# Reading a minibinder interface through its side chains

The target is a putative oxidoreductase/dehydrogenase Rossmann-like domain-containing protein from Corynebacterium.

Target sequence: MGTSPVQRICLIGRDRHVADALARTHHELVGTPAEASVIVISLRGDELLDVLPSLEPLVRPGQVVVHTDPRMGAQVLDPLEVRGALCVALAALGDMWCVSAVDELGTTVGTLLASEMGGVSIVVDDSDRPLIGHVAESLDGARDSYAEALRVLREVTGDEDVASRVVREHLELVARQLGV

Starting binder: SNYPKINTEGLSSAEIWFGAEVDAVYAQTGDEALALRVLRRDFPRRGLNPAHYDTVRELAQWKFARTARRRAEQ

The predicted pose of the binder on its target:
Amino acid sequence: MGTSPVQRICLIGRDRHVADALARTHHELVGTPAEASVIVISLRGDELLDVLPSLEPLVRPGQVVVHTDPRMGAQVLDPLEVRGALCVALAALGDMWCVSAVDELGTTVGTLLASEMGGVSIVVDDSDRPLIGHVAESLDGARDSYAEALRVLREVTGDEDVASRVVREHLELVARQLGV
Amino acid sequence: SNYPKINTEGLSSAEIWFGAEVDAVYAQTGDEALALRVLRRDFPRRGLNPAHYDTVRELAQWKFARTARRRAEQ
């Protein structure tokens, strides 16, 4: 099993988690869509939707186009798909990635790319992306709550080891209570 | 989801990206016969596994059909 052929990836947007995941791959980051075989759009919501008209004339038939908004499916990229793009949607669930697409080739390519970016957590039907968005928001909220608890514990104790242990022990308790 | 499921277990990364390259030929030209000639000619030249040929062809052909449908709807 050899290393995946090197792709030239144009990253649009500044999502640090996506950028870090792409930086861990062996693929080459390039500065323009014209140079790329893969375009990754790390924008969400209205910013994602608003960029699509400006991308339409830049997308060549056959390019792979990926977006990382966890709440939307690859279907949102329909204007690019009709111009010949292969469309994929990824969603970070921690360090691993949820994959969806509108055809089996897209799912297969997306799964390969996700595995290189940290791993595949789940492959879902494109129509289930709003549910994945809800999961991602809930998990981000939980992480933010623990981050705040850790910050306060560090301040109160002045002791990084104690603060970390308190949070770690609570996470372990929660895992047992949830049966995971 | 209402697209066919193809058993892609065991495909190498090279085979998967080659499938995307064949799709790109169709997307660029609208010519299925040309895309299939590229597939047939270049699959063995790249040293890809002959046992996986039909799977890669199926992935590409299903995508050709989808692309054609999406373009006709515009």

All structures here are computed, so every effect on binding is a prediction rather than a measurement.

## 1. I16->F and G19->A

Both changes fall in the binder's first helix, where I16 rests against target T108, V109 and L112, and G19 grazes target L105. The candidate is predicted to bind much worse than the starting design, which remains the current lead.

F16 reaches target M1 but loses V109, and binder Y3, I6 and T8 lose contacts too. A19 still only grazes L105. The bulky ring may shift the binder, although the two changes are not separated here.

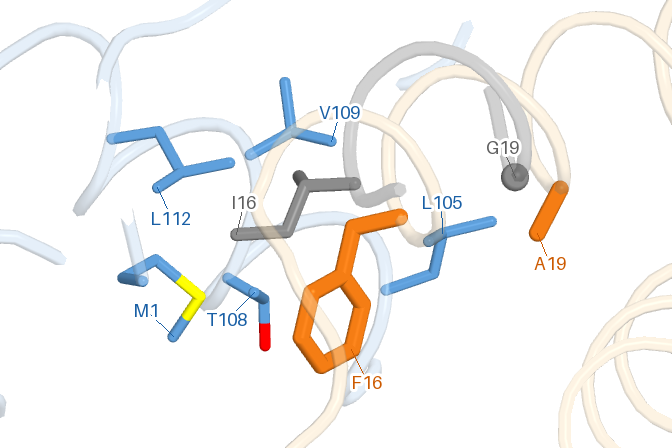
I16->F and G19->A near target T108, V109 and L112, with old side chains gray, new ones orange and target residues blue. In every panel, a dashed line is a polar contact in that particular model; a bond that most other predictions lack is treated as absent in the text.

## 2. T8->V

T8, in the binder's opening loop, lies against target T108. Valine is expected to help, and this candidate becomes the current lead.

V8 keeps the same contact. It resembles threonine in shape but has a methyl in place of the hydroxyl, which probably makes it easier to bury against T108.

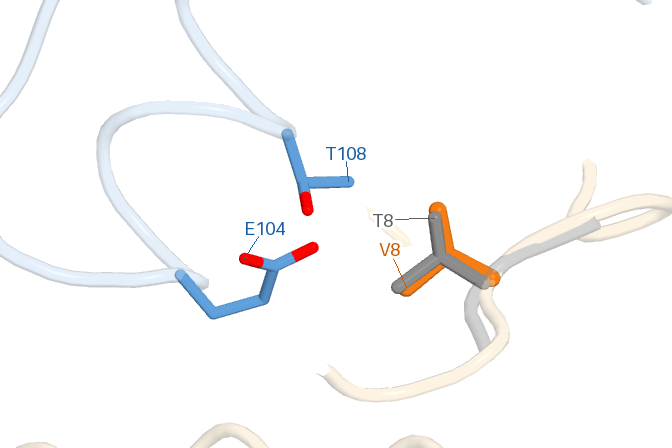
T8->V beside target E104 and T108.

## 3. A24->L

Binder A24, in the first helix, sits against G62 in a target loop. With leucine, the design is predicted to bind far worse than the current lead.

No reliable bound arrangement emerges. Glycine lets a partner approach its backbone closely, so there may be no room for leucine.

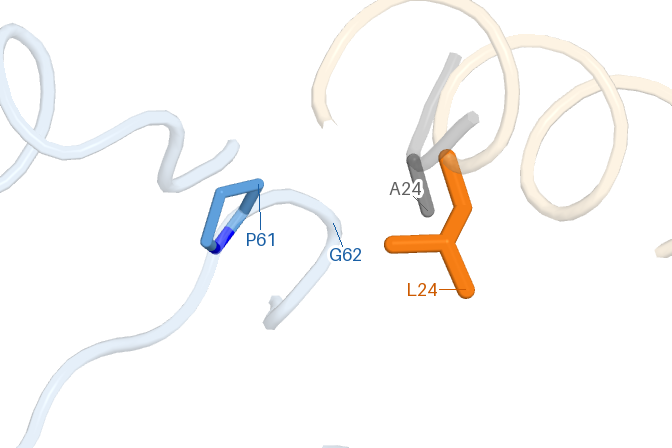
A24->L beside target P61 and G62.

## 4. Q28->T

Binder Q28 touches target P61 and hydrogen-bonds to its backbone. Threonine is expected to hurt, so the change is dropped.

T28 only brushes P61, and the hydrogen bond disappears. The shorter side chain probably cannot span the gap.

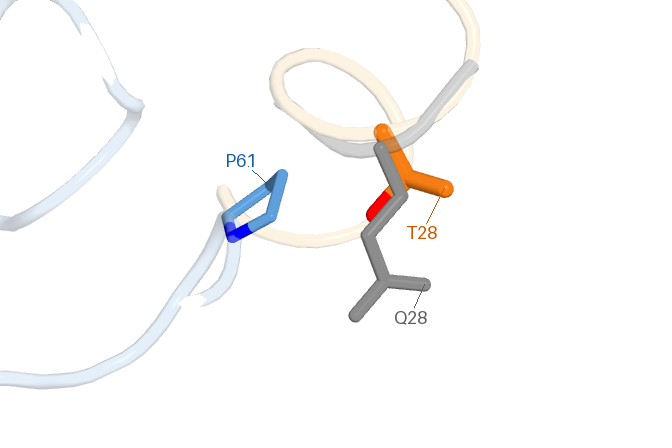
Q28->T beside target P61.

## 5. S12->I and A24->T

Binder S12 is a loop residue with no lasting target contact, while A24 meets target G62. This pair is predicted to bind much worse.

The model cannot place the binder with confidence. Crowding by branched threonine would agree with the leucine result, but I12 could also contribute.

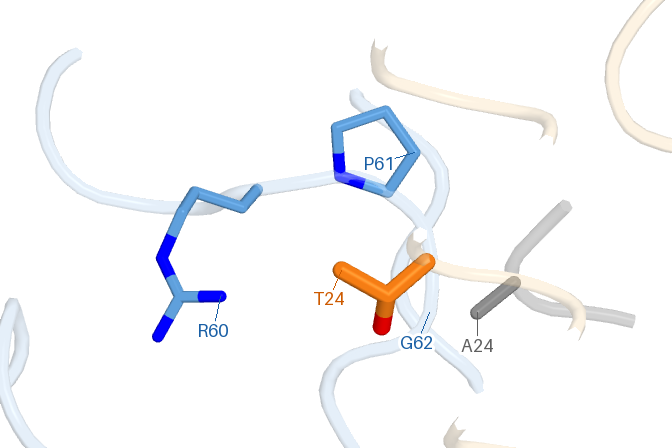
A24->T near target R60, P61 and G62.

## 6. Y3->F and D23->H

Y3, in the binder's opening loop, lies along target V102, D103 and E104 and hydrogen-bonds to T107. Binder D23 touches target L105. Predicted binding stays about the same, and the current lead stands.

F3 keeps the ring contacts without the hydrogen bond, and H23 merely skims target G84 and L105. Binder K63 gains salt bridges to target E81 and D103, so losses and gains may cancel.

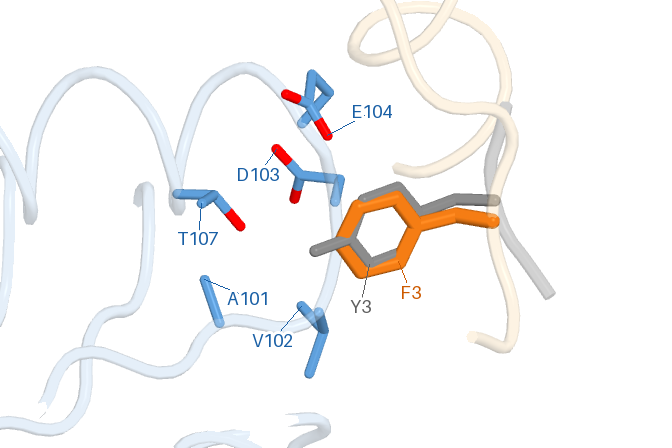
Y3->F near target V102, D103, E104 and T107.

## 7. A60->V

A60, in the binder's third helix, makes no steady contact with the target. Valine is expected to make little difference and is not kept.

V60 also stays clear of the target, which likely explains the indifference.

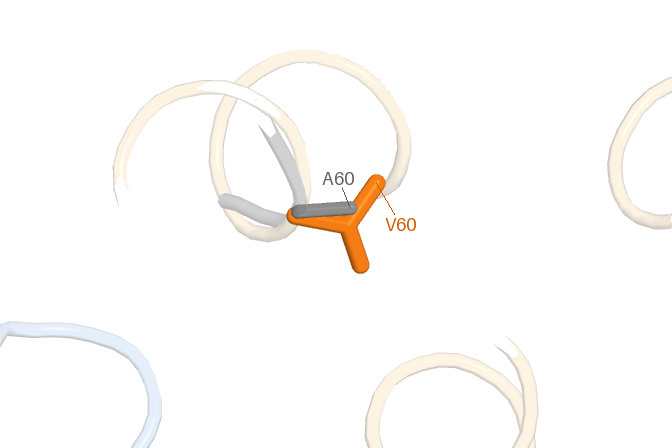
A60->V, with no target residue near enough to draw.

## 8. I16->M

Binder I16 nestles against T108, V109 and L112 on a target helix. Methionine is expected to hurt badly.

The placement of the binder becomes uncertain. Methionine and phenylalanine are both hydrophobic, so this patch seems to need isoleucine's compact, branched shape as well as its oily character.

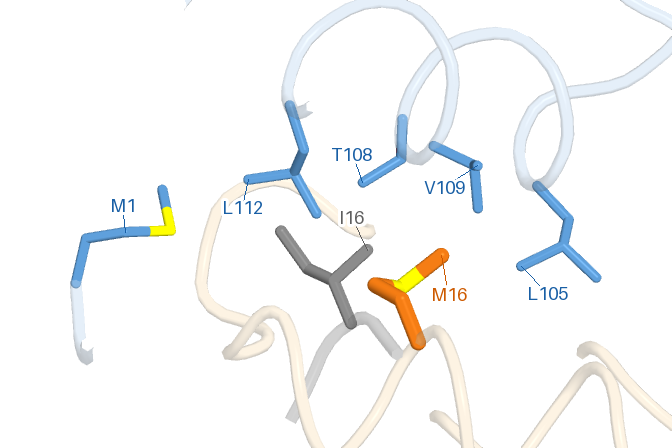
I16->M near target T108, V109 and L112.

## 9. Q28->V

Valine replaces the binder glutamine that reaches the backbone of target P61. The candidate is predicted to bind far worse.

No dependable complex is modeled. Like threonine, valine is short and branches near the backbone, which helices tend to disfavor. It also lacks a polar group, perhaps explaining the larger penalty.

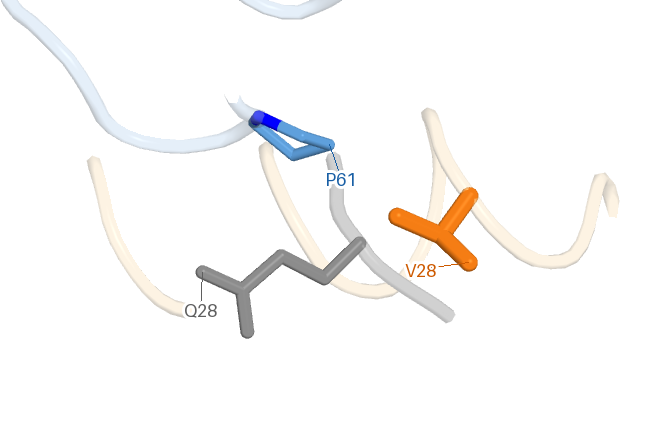
Q28->V beside target P61.

## 10. R66->I

From the binder's third helix, R66 forms a salt bridge with target E81 and touches V102 and D103. A much weaker interaction is predicted with isoleucine.

I66 retains only D103. Binder K63 picks up a salt bridge to E81, apparently without making up the loss. This acidic surface probably needs arginine's charge and reach.

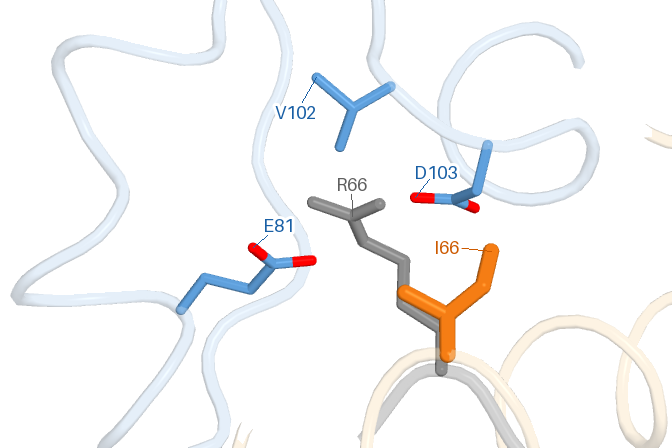
R66->I near target E81, V102 and D103.

## 11. A14->P

A14, near the start of the binder's first helix, lightly touches target T3 and P5. Proline leaves predicted binding essentially unchanged, and the current lead keeps alanine.

P14 settles against P5. A helix's first turn often accepts proline, which may explain the tolerance, but the closer contact brings no evident gain.

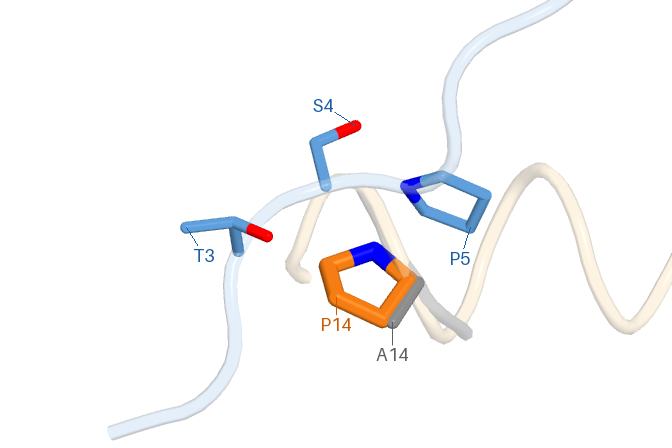
A14->P near target T3, S4 and P5.

## 12. S12->V and A24->Q

Binder S12 has no steady partner on the target, and A24 faces target G62. Together, these changes are expected to hurt greatly.

The bound position is unresolved. Glutamine is polar and flexible but may still be too large here, though an effect of V12 cannot be excluded.

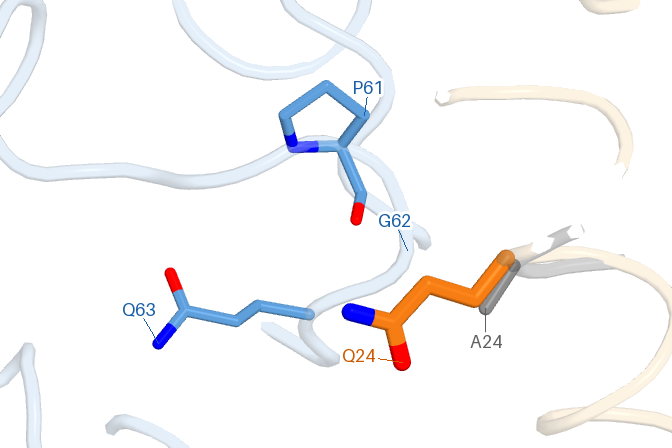
A24->Q laid onto the earlier design's pose, near target P61, G62 and Q63.

## 13. W17->T and R71->S

W17, in the binder's first helix, spreads across target P5, Q7, V38, V109 and L112. Binder R71, in the third helix, skims target P61, V82, R83 and G84. The candidate is predicted to bind far worse.

The model finds no convincing fit. Losing tryptophan's broad surface is the likelier cause, but this pair cannot establish that.

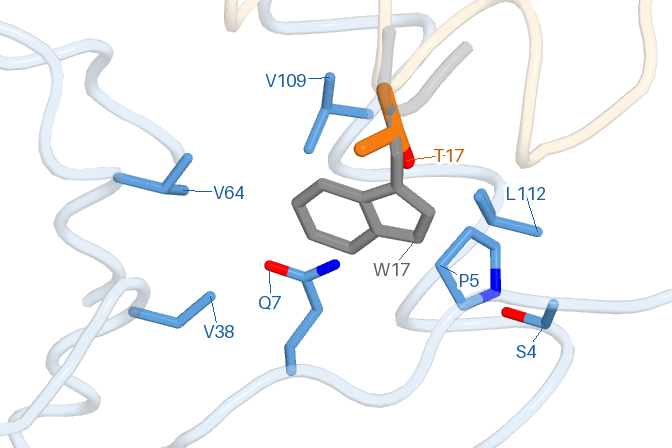
W17->T laid onto the earlier design's pose, near target P5, Q7, V38, V109 and L112.

## 14. A27->L

A27, in the binder's first helix, touches target loop residues P61 and G84. Leucine is expected to hurt severely.

How the partners meet is now uncertain. As at position 24, the helix probably passes too close to the target to admit a large side chain.

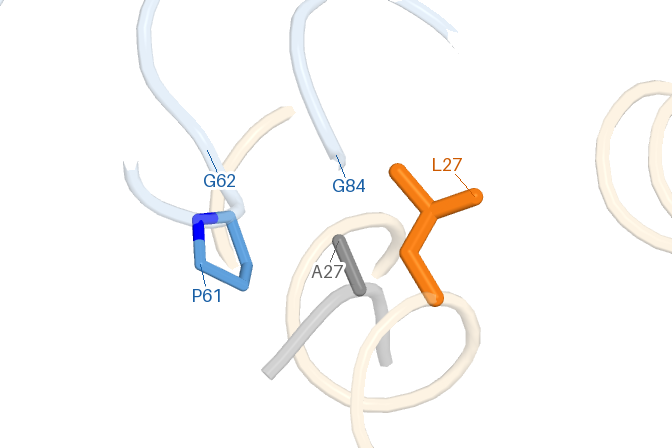
A27->L near target P61, G62 and G84.

## 15. W17->L

This change alone replaces the binder tryptophan covering target P5, Q7, V38, V109 and L112. Predicted binding is much worse.

No trustworthy placement results, so losing W17 is enough to cause a large penalty. Leucine is hydrophobic but, like threonine, presumably too small to cover the patch.

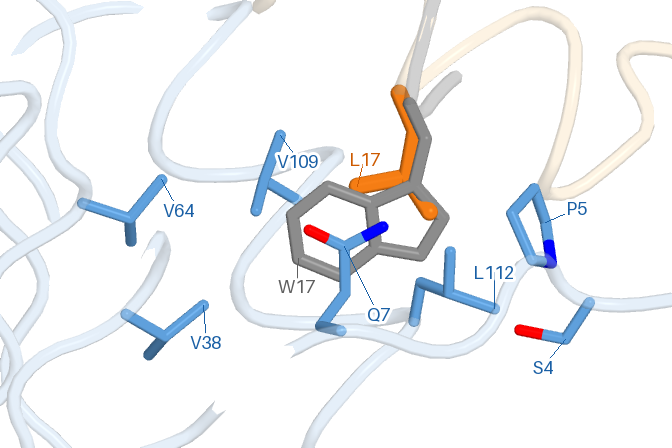
W17->L laid onto the earlier design's pose, near target P5, Q7, V38, V109 and L112.

## 16. A24->Y

Tyrosine replaces the binder alanine resting on target G62. The design is predicted to bind far worse.

The modeled complex is again unreliable. Aliphatic, polar and aromatic replacements all accompany large losses, pointing to size as the shared problem.

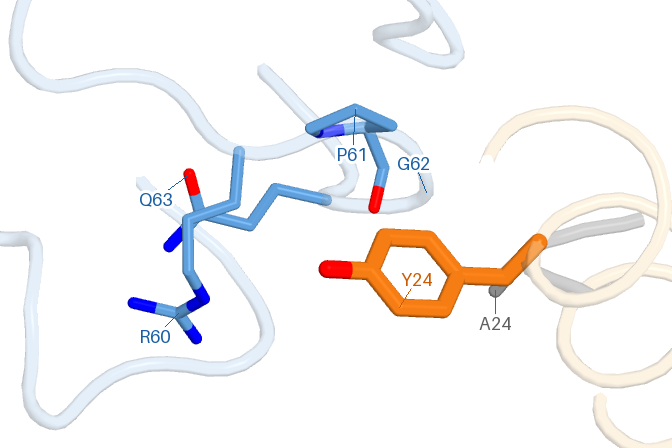
A24->Y laid onto the earlier design's pose, near target P61, G62 and Q63.

## 17. G19->A and W62->Q

Binder G19 grazes target L105, while W62, in the binder's third helix, has no steady target contact. The candidate is predicted to bind better and becomes the current lead.

Q62 hydrogen-bonds to the backbone of target E104, and A19 still only brushes L105. Binder I6 gains a backbone hydrogen bond to E104, and binder K5 a salt bridge to target D125. Binder W17 trades target V38 for V64, while R66 loses D103.

The new polar contacts may help, and alanine may steady the helix, but neither change can take sole credit. Since A19 is tolerated here, F16 is the likelier cause of the first candidate's loss.

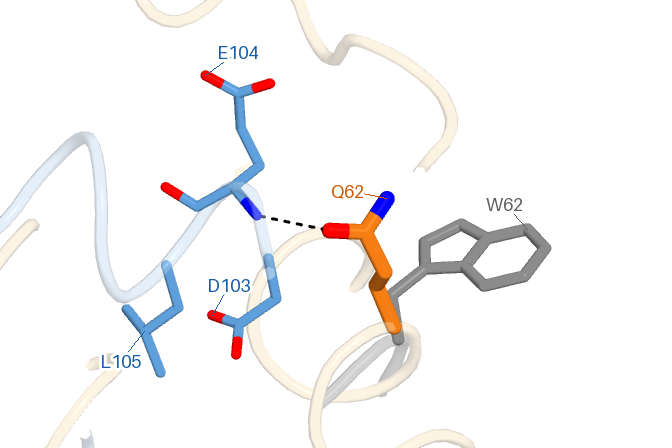
W62->Q near target D103, E104 and L105.

## The resulting design

The best design carries T8->V, G19->A and W62->Q. It is predicted to bind far better than the start, with a confidently modeled interface.

Final binder: SNYPKINVEGLSSAEIWFAAEVDAVYAQTGDEALALRVLRRDFPRRGLNPAHYDTVRELAQQKFARTARRRAEQ

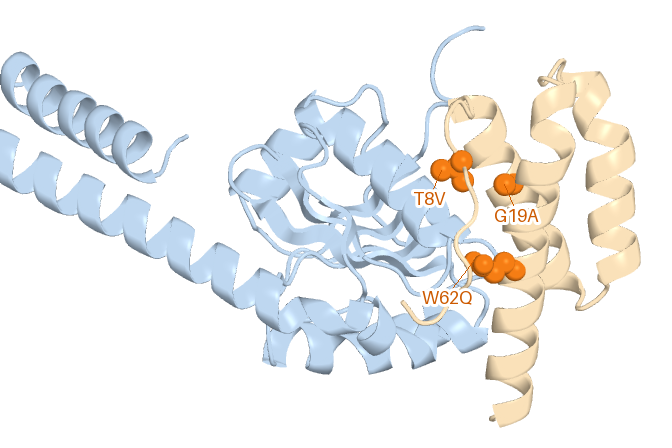
The final complex, with the target pale blue, the binder pale orange and changed side chains as orange spheres.

## What this target wants from a binder

The predictions favor well-fitted hydrophobic groups along the target helix bearing T108, V109 and L112: valine at binder position 8, compact isoleucine at 16 and broad tryptophan at 17.

Opposite the target's P61 and G62 loop, they favor alanine at binder positions 24 and 27. Glutamine at 28 is preferred to short, branched residues, although its hydrogen bond is absent from the final model.

Target D78 and E81 suit long, positive side chains, supplied by binder R66 and R70, of which only R66 is tested. Binder Q62, reaching the backbone of target E104, is favored in combination with A19.

The models argue against enlarging binder positions 24 or 27, shrinking 17, reshaping 16 or removing the charge at 66.